Stepwise mutation of a minibinder against a Desulfobacteraceae nucleotidyl transferase domain protein

The target was a polymerase nucleotidyl transferase domain-containing protein from unclassified Desulfobacteraceae.

Target sequence: MNKDNILKILKSHLPFIRTRFYVKDIGIFGSFVRKEEHETSDIDILVDIEDGHHDLFNYLRLRYYLEELFDTKVDLVIKESVKSKIRERIFREVVYA

Starting minibinder sequence: SNAREAFEILKMMAMGPDNLEEAKELKEEGLEYLKKSKVEESKKEEVKRIADEIIEILEEAVKDNGGLYEKGRKIARYVDRMRKLILGQ

Backbone model:
Amino acid sequence: MNKDNILKILKSHLPFIRTRFYVKDIGIFGSFVRKEEHETSDIDILVDIEDGHHDLFNYLRLRYYLEELFDTKVDLVIKESVKSKIRERIFREVVYA
Amino acid sequence: SNAREAFEILKMMAMGPDNLEEAKELKEEGLEYLKKSKVEESKKEEVKRIADEIIEILEEAVKDNGGLYEKGRKIARYVDRMRKLILGQ
């Protein structure tokens, strides 16, 4: 699984992801974007959740859905939770679906 | 197997429920399969403790939505521990 495959799969499921999990935007970053991934790499995903819908159950269900979709562990990072110190680094490399 | 079914239900309990009541129901179902499994008893006891801890995190989240990402990551680590205890992976 590579960057282009992950993005293609995300794009094809995007209408469902938006409505089911209250997602404004979703993208990938980290090793898959830098093409430094190996067989056991987690997929780093950045998600922007609609205001008023930041709850743990929604987060867990979205994470579960994405891990099943890719058959790979996902590190699901919420955009709002990104600390200011590392925010610029993540936002510079993220590729949105 | 009863062990694999137990793990799949407990993973669903941790990550798939719509609400706390559903999570508690899935916990009891998953632990019932675990009870029937050939998993070592000390490991069954540890899995039960982990499942209770996950429910506590979900209960906290119902009362206070703060620390969402940290709580989610903690639950994910607990799921990994249950996988190792139940399936040896």

All structures and binding effects described here were predicted by computation, and none was measured.

The first variant carried the binder mutations K11L and L20W, and its predicted engagement of the target waned sharply. In helix 1, K11 had rested against target Y64 and formed a salt bridge with target E68, while L20 had only grazed target F57. The variant could not be docked reliably, so the lost charge and the added bulk were both possible causes. The starting design remained the incumbent, the best design so far and the parent of each variant until displaced.

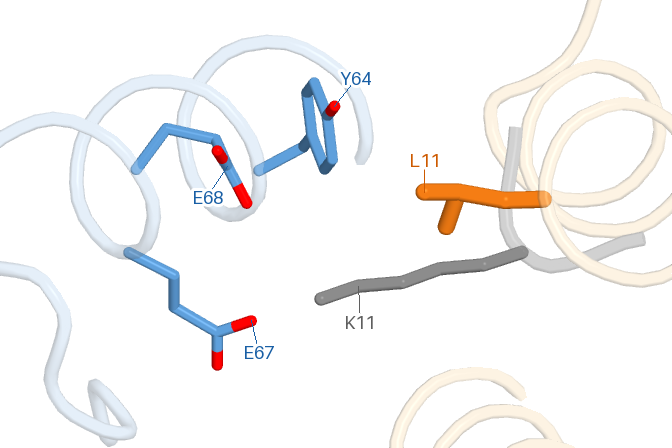
K11L beside target Y64, E67 and E68, with the old side chain gray, the new one orange and target residues blue. Here and below, any dashes link polar atoms that lie close in one sampled model; the text counts only contacts that most of the models share.

A14M with G72A left the modelled hold on the target far looser than the incumbent's. Position 14 only brushed target L60 before and after. In helix 4, G72 had lightly touched target L56, Y59, L60 and R63; alanine pressed on Y59, and binder Y69 lost its hydrogen bond to target D75. The added methyl group may have crowded a close approach, although its effect was not isolated.

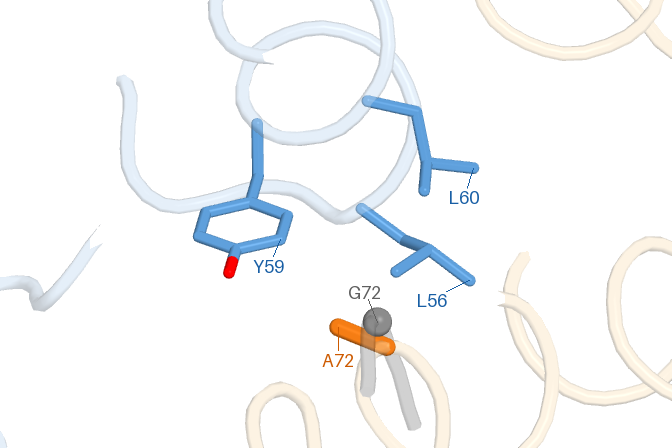
G72A with target L56, Y59 and L60.

L58M appeared to have little effect on predicted binding. The leucine, in helix 3, had lain against target L56 and F57, whereas methionine retained only F57. Binder K71 also lost target L56, and binder R83 approached the like-charged target K73. The site seemed to tolerate this flexible hydrophobic substitute, but the mutation was not kept.

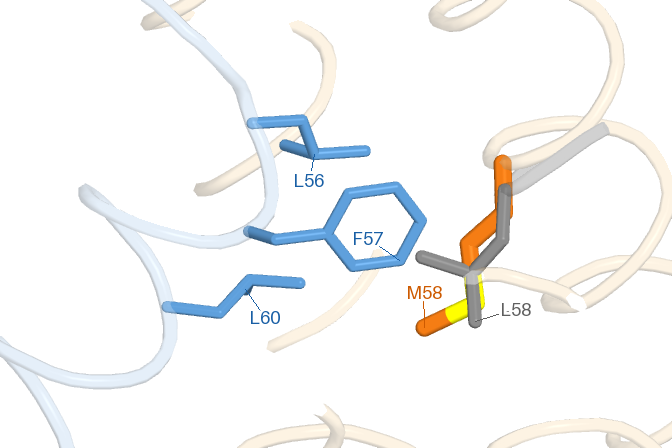
L58M with target L56, F57 and L60.

Bearing K11R and N65F, the binder was predicted to bind less readily. R11 stayed against target Y64 and formed salt bridges with target E67 as well as E68. The loop residue N65, however, had hydrogen-bonded to the backbone of target H54 and touched target D55, and phenylalanine found no lasting contact. That loss plausibly outweighed the added salt bridge.

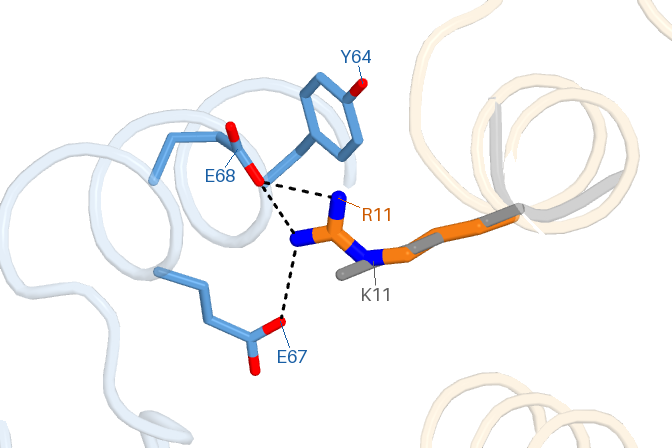
K11R with target Y64, E67 and E68.

With A61P and G72K, computed engagement fell steeply. A61 had sat against target L56, and no dependable model of the new complex emerged. Proline tends to disrupt helices, and lysine put a long, charged chain where glycine had faced a largely hydrophobic surface, so either mutation could have been responsible.

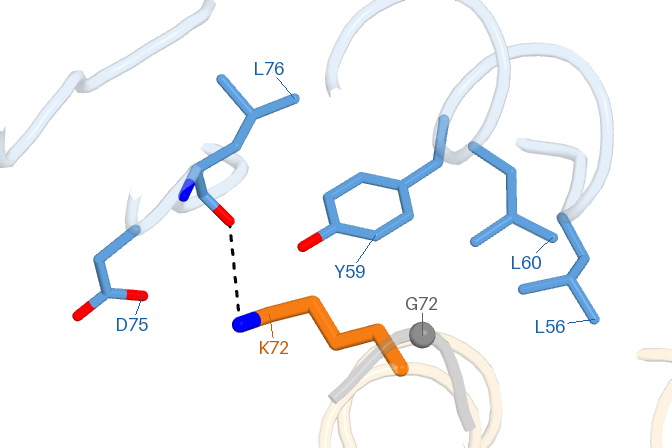
G72K with target L56, Y59, L60, D75 and L76.

A61L with L68A left the predicted hold much looser, and the binding arrangement was uncertain. From the loop before helix 4, L68 had contacted target H54, D55, L56, Y59 and I78, a patch that alanine could hardly span. Leucine at binder position 61 may also have been too large for the space beside target L56.

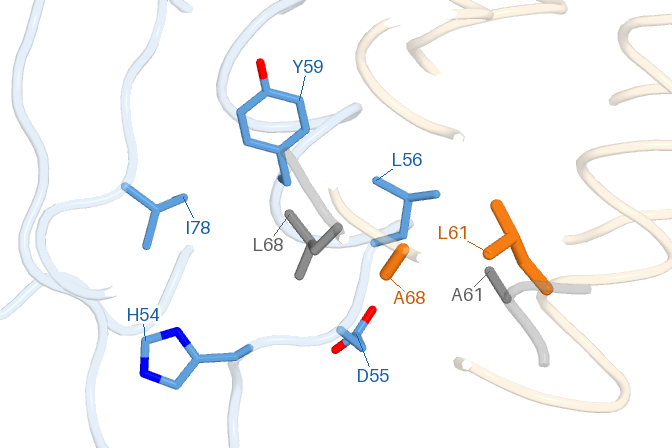
L68A and A61L with target H54, D55, L56, Y59 and I78.

L68N alone appeared to impair modelled binding severely. Asparagine merely skimmed target H54, D55 and L56 and no longer reached Y59 or I78. The salt bridge from binder D18 to target R61 disappeared, as did the hydrogen bond from binder N65 to target H54. An amide, though close to leucine in size, was probably too polar for this patch.

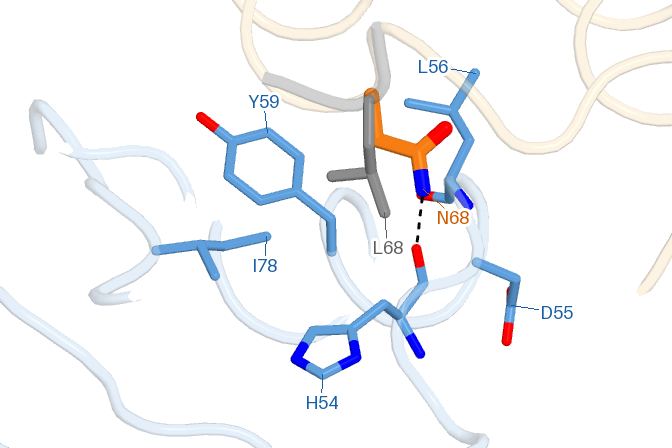
L68N with target H54, D55, L56, Y59 and I78.

Carrying M12L, the binder was expected to bind about as before. Leucine in helix 1 settled against target Y64, which methionine had scarcely reached. The closer contact brought no evident benefit, perhaps because binder K11 and M15 already engaged that ring, and the incumbent stood.

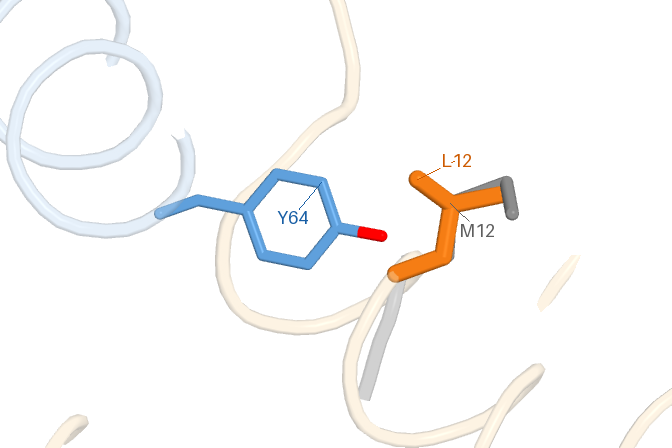
M12L with target Y64.

Predicted engagement by the A76D variant waned. A76, in helix 4, had rested on target R63. Aspartate formed a salt bridge with that arginine, which also gained a hydrogen bond to the backbone of binder G72, but binder Y69 came away from target Y59. The new polar interactions may not have repaid the lost aromatic packing and the cost of stripping water from a carboxylate.

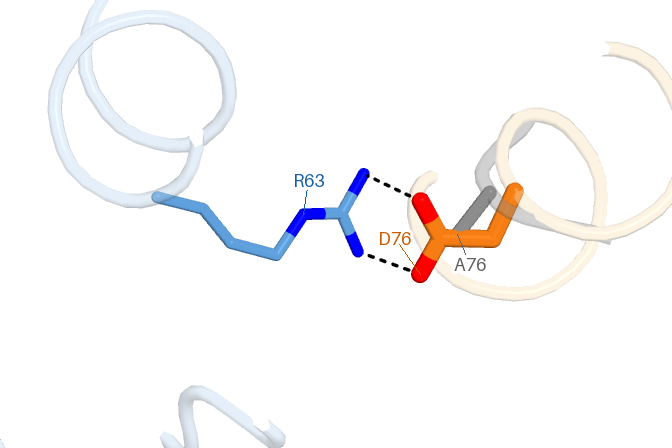
A76D with target R63.

K11R with L68T left the predicted hold tighter, and this variant became the incumbent. R11 again paired with target E67 and E68 while lying on Y64. T68 kept leucine's contacts with target L56, Y59 and I78, gave up D55, and hydrogen-bonded to the backbone of target H54 as binder N65 ceased to do so. Threonine offers a methyl group alongside its hydroxyl, which may explain why it fared differently from asparagine. Neither mutation was tested alone, so the gain belonged to the pair, and both were carried forward.

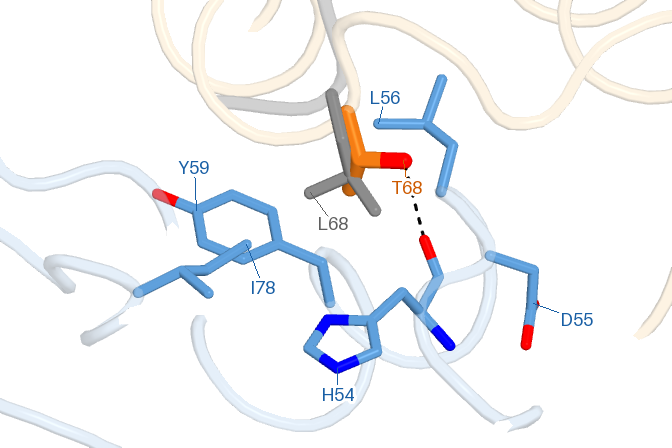
L68T with target H54, D55, L56, Y59 and I78.

L20M appeared to make little difference to the new incumbent's computed binding. This helix 2 position lost its faint touch on target F57, and other contacts shifted. Among them, binder A61 gained target F57 and binder G66 made a backbone hydrogen bond with target L56, while binder M15, P17 and L58 each lost a contact. The changes seemingly cancelled out, and leucine was retained.

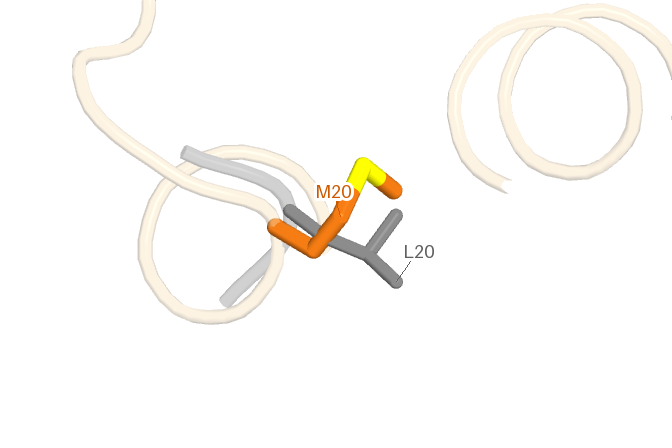
L20M, with the earlier binder laid onto the new pose and no target residue near enough to draw.

With L58I and D80Y, the binder was predicted to bind less readily. I58 kept target F57 but lost L56. Y80 exchanged the aspartate's salt bridge to target K73 for packing on target K73 and E67 and a hydrogen bond to the latter. Binder R11 lost its own bridge to target E67, suggesting competition with the tyrosine, although binder M15 and K71 lost contacts too and neither mutation could be singled out.

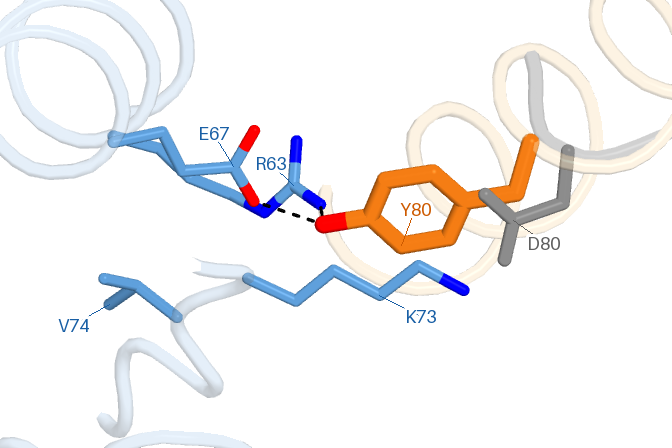
D80Y with target R63, E67, K73 and V74.

Modelled engagement by the variant combining I57L and Y69F dropped greatly. Position 57 remained in marginal contact with target L56. Y69, in helix 4, had spread across target Y59, L76, V77, I78 and S81; phenylalanine lost L76 and I78, and binder T68 also left target I78. The tyrosine hydroxyl may have helped to seat the ring, though an effect of I57L within the binder could not be excluded.

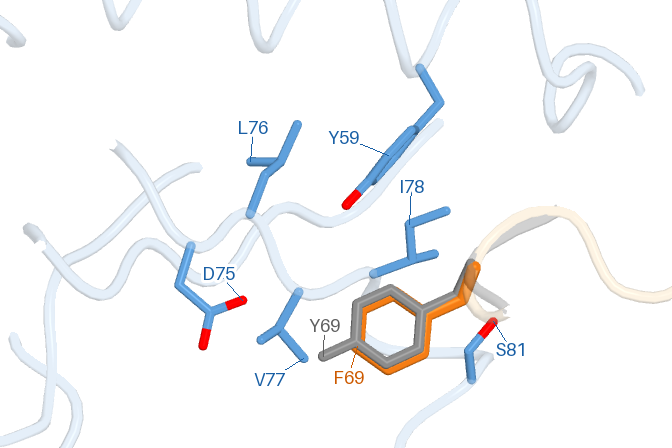
Y69F with target Y59, D75, L76, V77, I78 and S81.

N19Y left the computed hold far looser than the incumbent's. The asparagine, in the loop after helix 1, had only brushed target F57, and the variant had no trustworthy placement on the target. The contacts did not explain so large an effect; asparagine may have supported a loop shape that tyrosine disfavored.

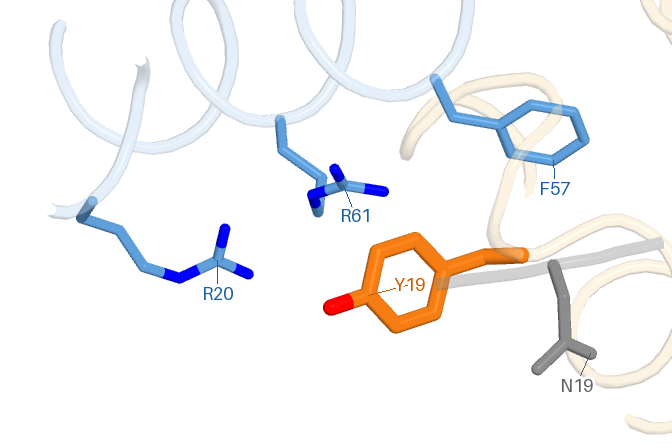
N19Y with target R20, F57 and R61.

A76T appeared to impair predicted binding. In the incumbent, alanine only just reached target R63, whereas threonine leaned on it and added a hydrogen bond. Binder T68, meanwhile, lost target I78. As with aspartate, a larger, polar residue gained a local interaction while packing suffered elsewhere, suggesting that helix 4 had been nudged out of place.

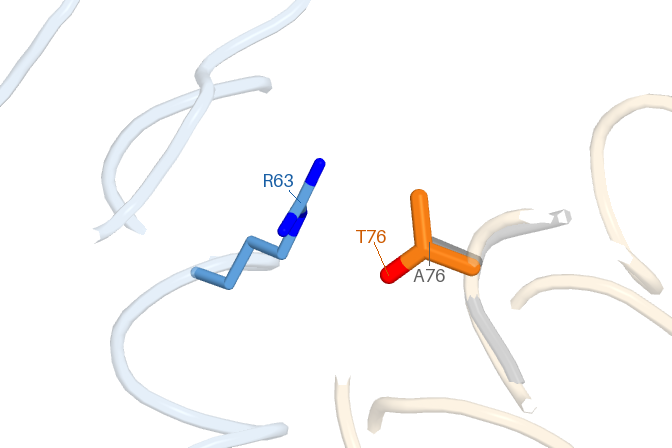
A76T with target R63.

Given D18P and A61L, the binder was expected to bind far less readily. The loop residue D18 had formed salt bridges with target R20 and R61, which proline cannot make, and A61 had adjoined target L56. No reliable complex was obtained. Both variants containing A61L had now fared very poorly, but each had a second mutation that could account for the result.

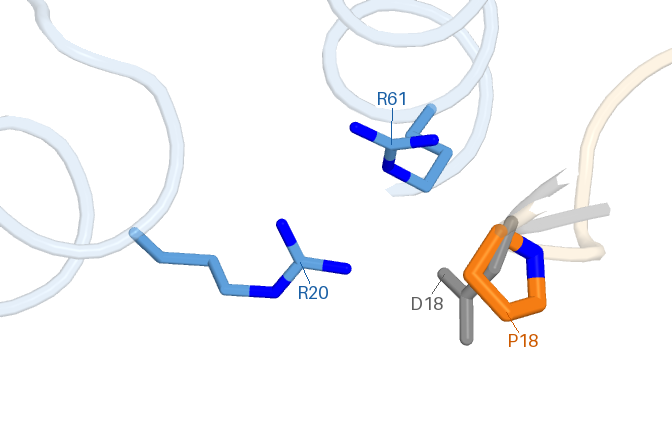
D18P with target R20 and R61.

Predicted engagement by the D80G variant persisted essentially unchanged. Glycine removed the salt bridge from helix 4 to target K73 and made no stable contact of its own. The bridge therefore seemed to contribute little, as is common for ion pairs exposed to water. The incumbent kept its aspartate.

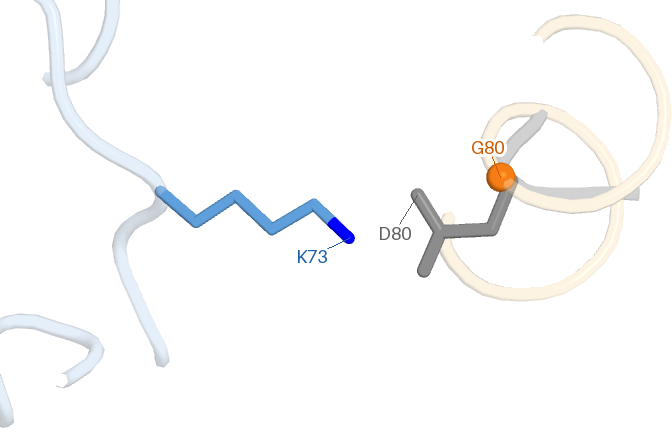
D80G with target K73.

G72W left the modelled hold much looser. Where glycine had made only light contact, tryptophan lay against target L56, Y59, L60 and L76 and hydrogen-bonded to the Y59 backbone. Binder T68 and I75 gained contacts too, but binder P17, D18 and L58 lost theirs with target F57, R61 and L56, respectively. The large ring probably acted as a wedge, enriching its own surroundings while lifting another part of the binder away.

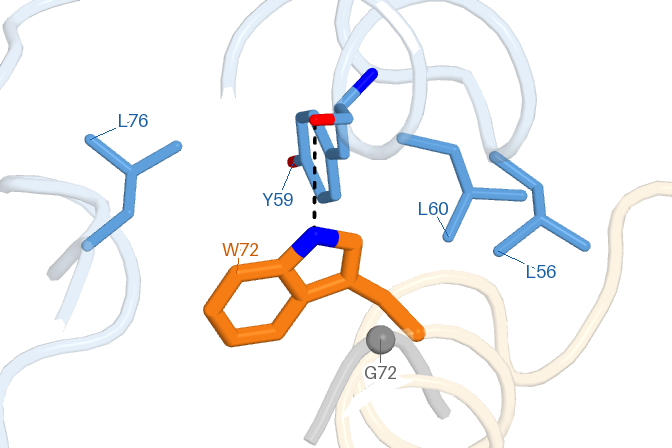
G72W with target L56, Y59, L60 and L76.

I75V appeared to improve predicted binding, and the variant became the incumbent. Valine, one carbon smaller, preserved the contact between helix 4 and target L60. Binder M12 now rested on target Y64, and the backbone of binder M15 hydrogen-bonded to target R61 in a different way. Against this, binder P17 lost target F57, binder D18 lost its bridge to target R61, and binder E8 neared the like-charged target E68. These mixed changes did not clearly explain the gain, though a smaller side chain may have let the helix sit more comfortably.

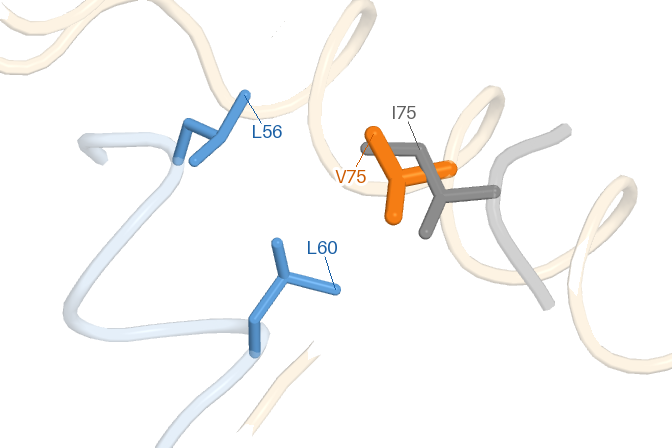
I75V with target L56 and L60.

The best design overall thus carried K11R, L68T and I75V. It was predicted to bind far better than the starting design, and its interface was modelled with confidence.

Final sequence: SNAREAFEILRMMAMGPDNLEEAKELKEEGLEYLKKSKVEESKKEEVKRIADEIIEILEEAVKDNGGTYEKGRKVARYVDRMRKLILGQ

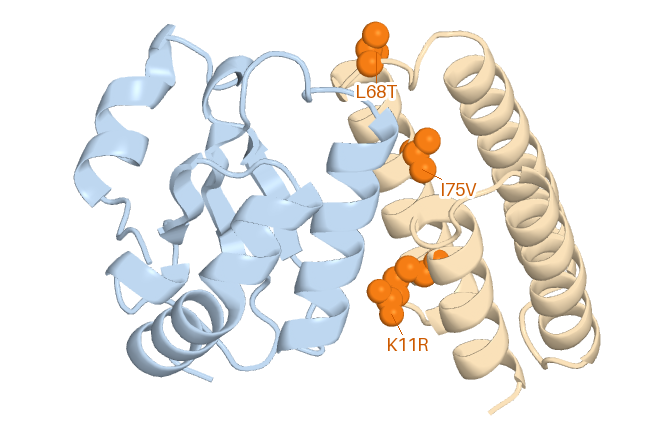
The final complex, with the target pale blue, the binder pale orange and side chains that differ from the start as orange spheres.

Taken together, the predictions favored a binder that covered the target's hydrophobic helical face, formed by L56, F57, Y59, L60 and Y64, and met the neighboring charges with opposite ones. In the final model, binder M15 lay across target L60, R63 and Y64, binder A61 and V62 between them covered target L56 and F57, and binder V75 met target L60. Binder Y69 rested on target Y59, I78 and S81, and binder R11 joined target Y64 to the acidic E67 and E68. The backbones of binder M15, P17, G66 and Y69 added hydrogen bonds.

Along binder helix 4, the predictions most clearly favored small side chains: glycine at 72, valine over isoleucine at 75 and alanine at 76. Position 68 appeared to need some nonpolar character, from leucine or threonine rather than asparagine, although T68 was not among the final model's main contacts. Arginine at 11, alanine at 61 and tyrosine at 69 were supported only by paired mutations. Binder positions 12, 20, 58 and 80 each tolerated a single substitution without benefit.

The predictions argued against bulk at binder position 72, larger polar residues at 76 and tyrosine in place of the loop residue N19, and less certainly against proline at 18 or 61 and phenylalanine at 65. Above all, they favored preserving the close fit of the whole interface over adding a local hydrogen bond, salt bridge or aromatic contact at its expense.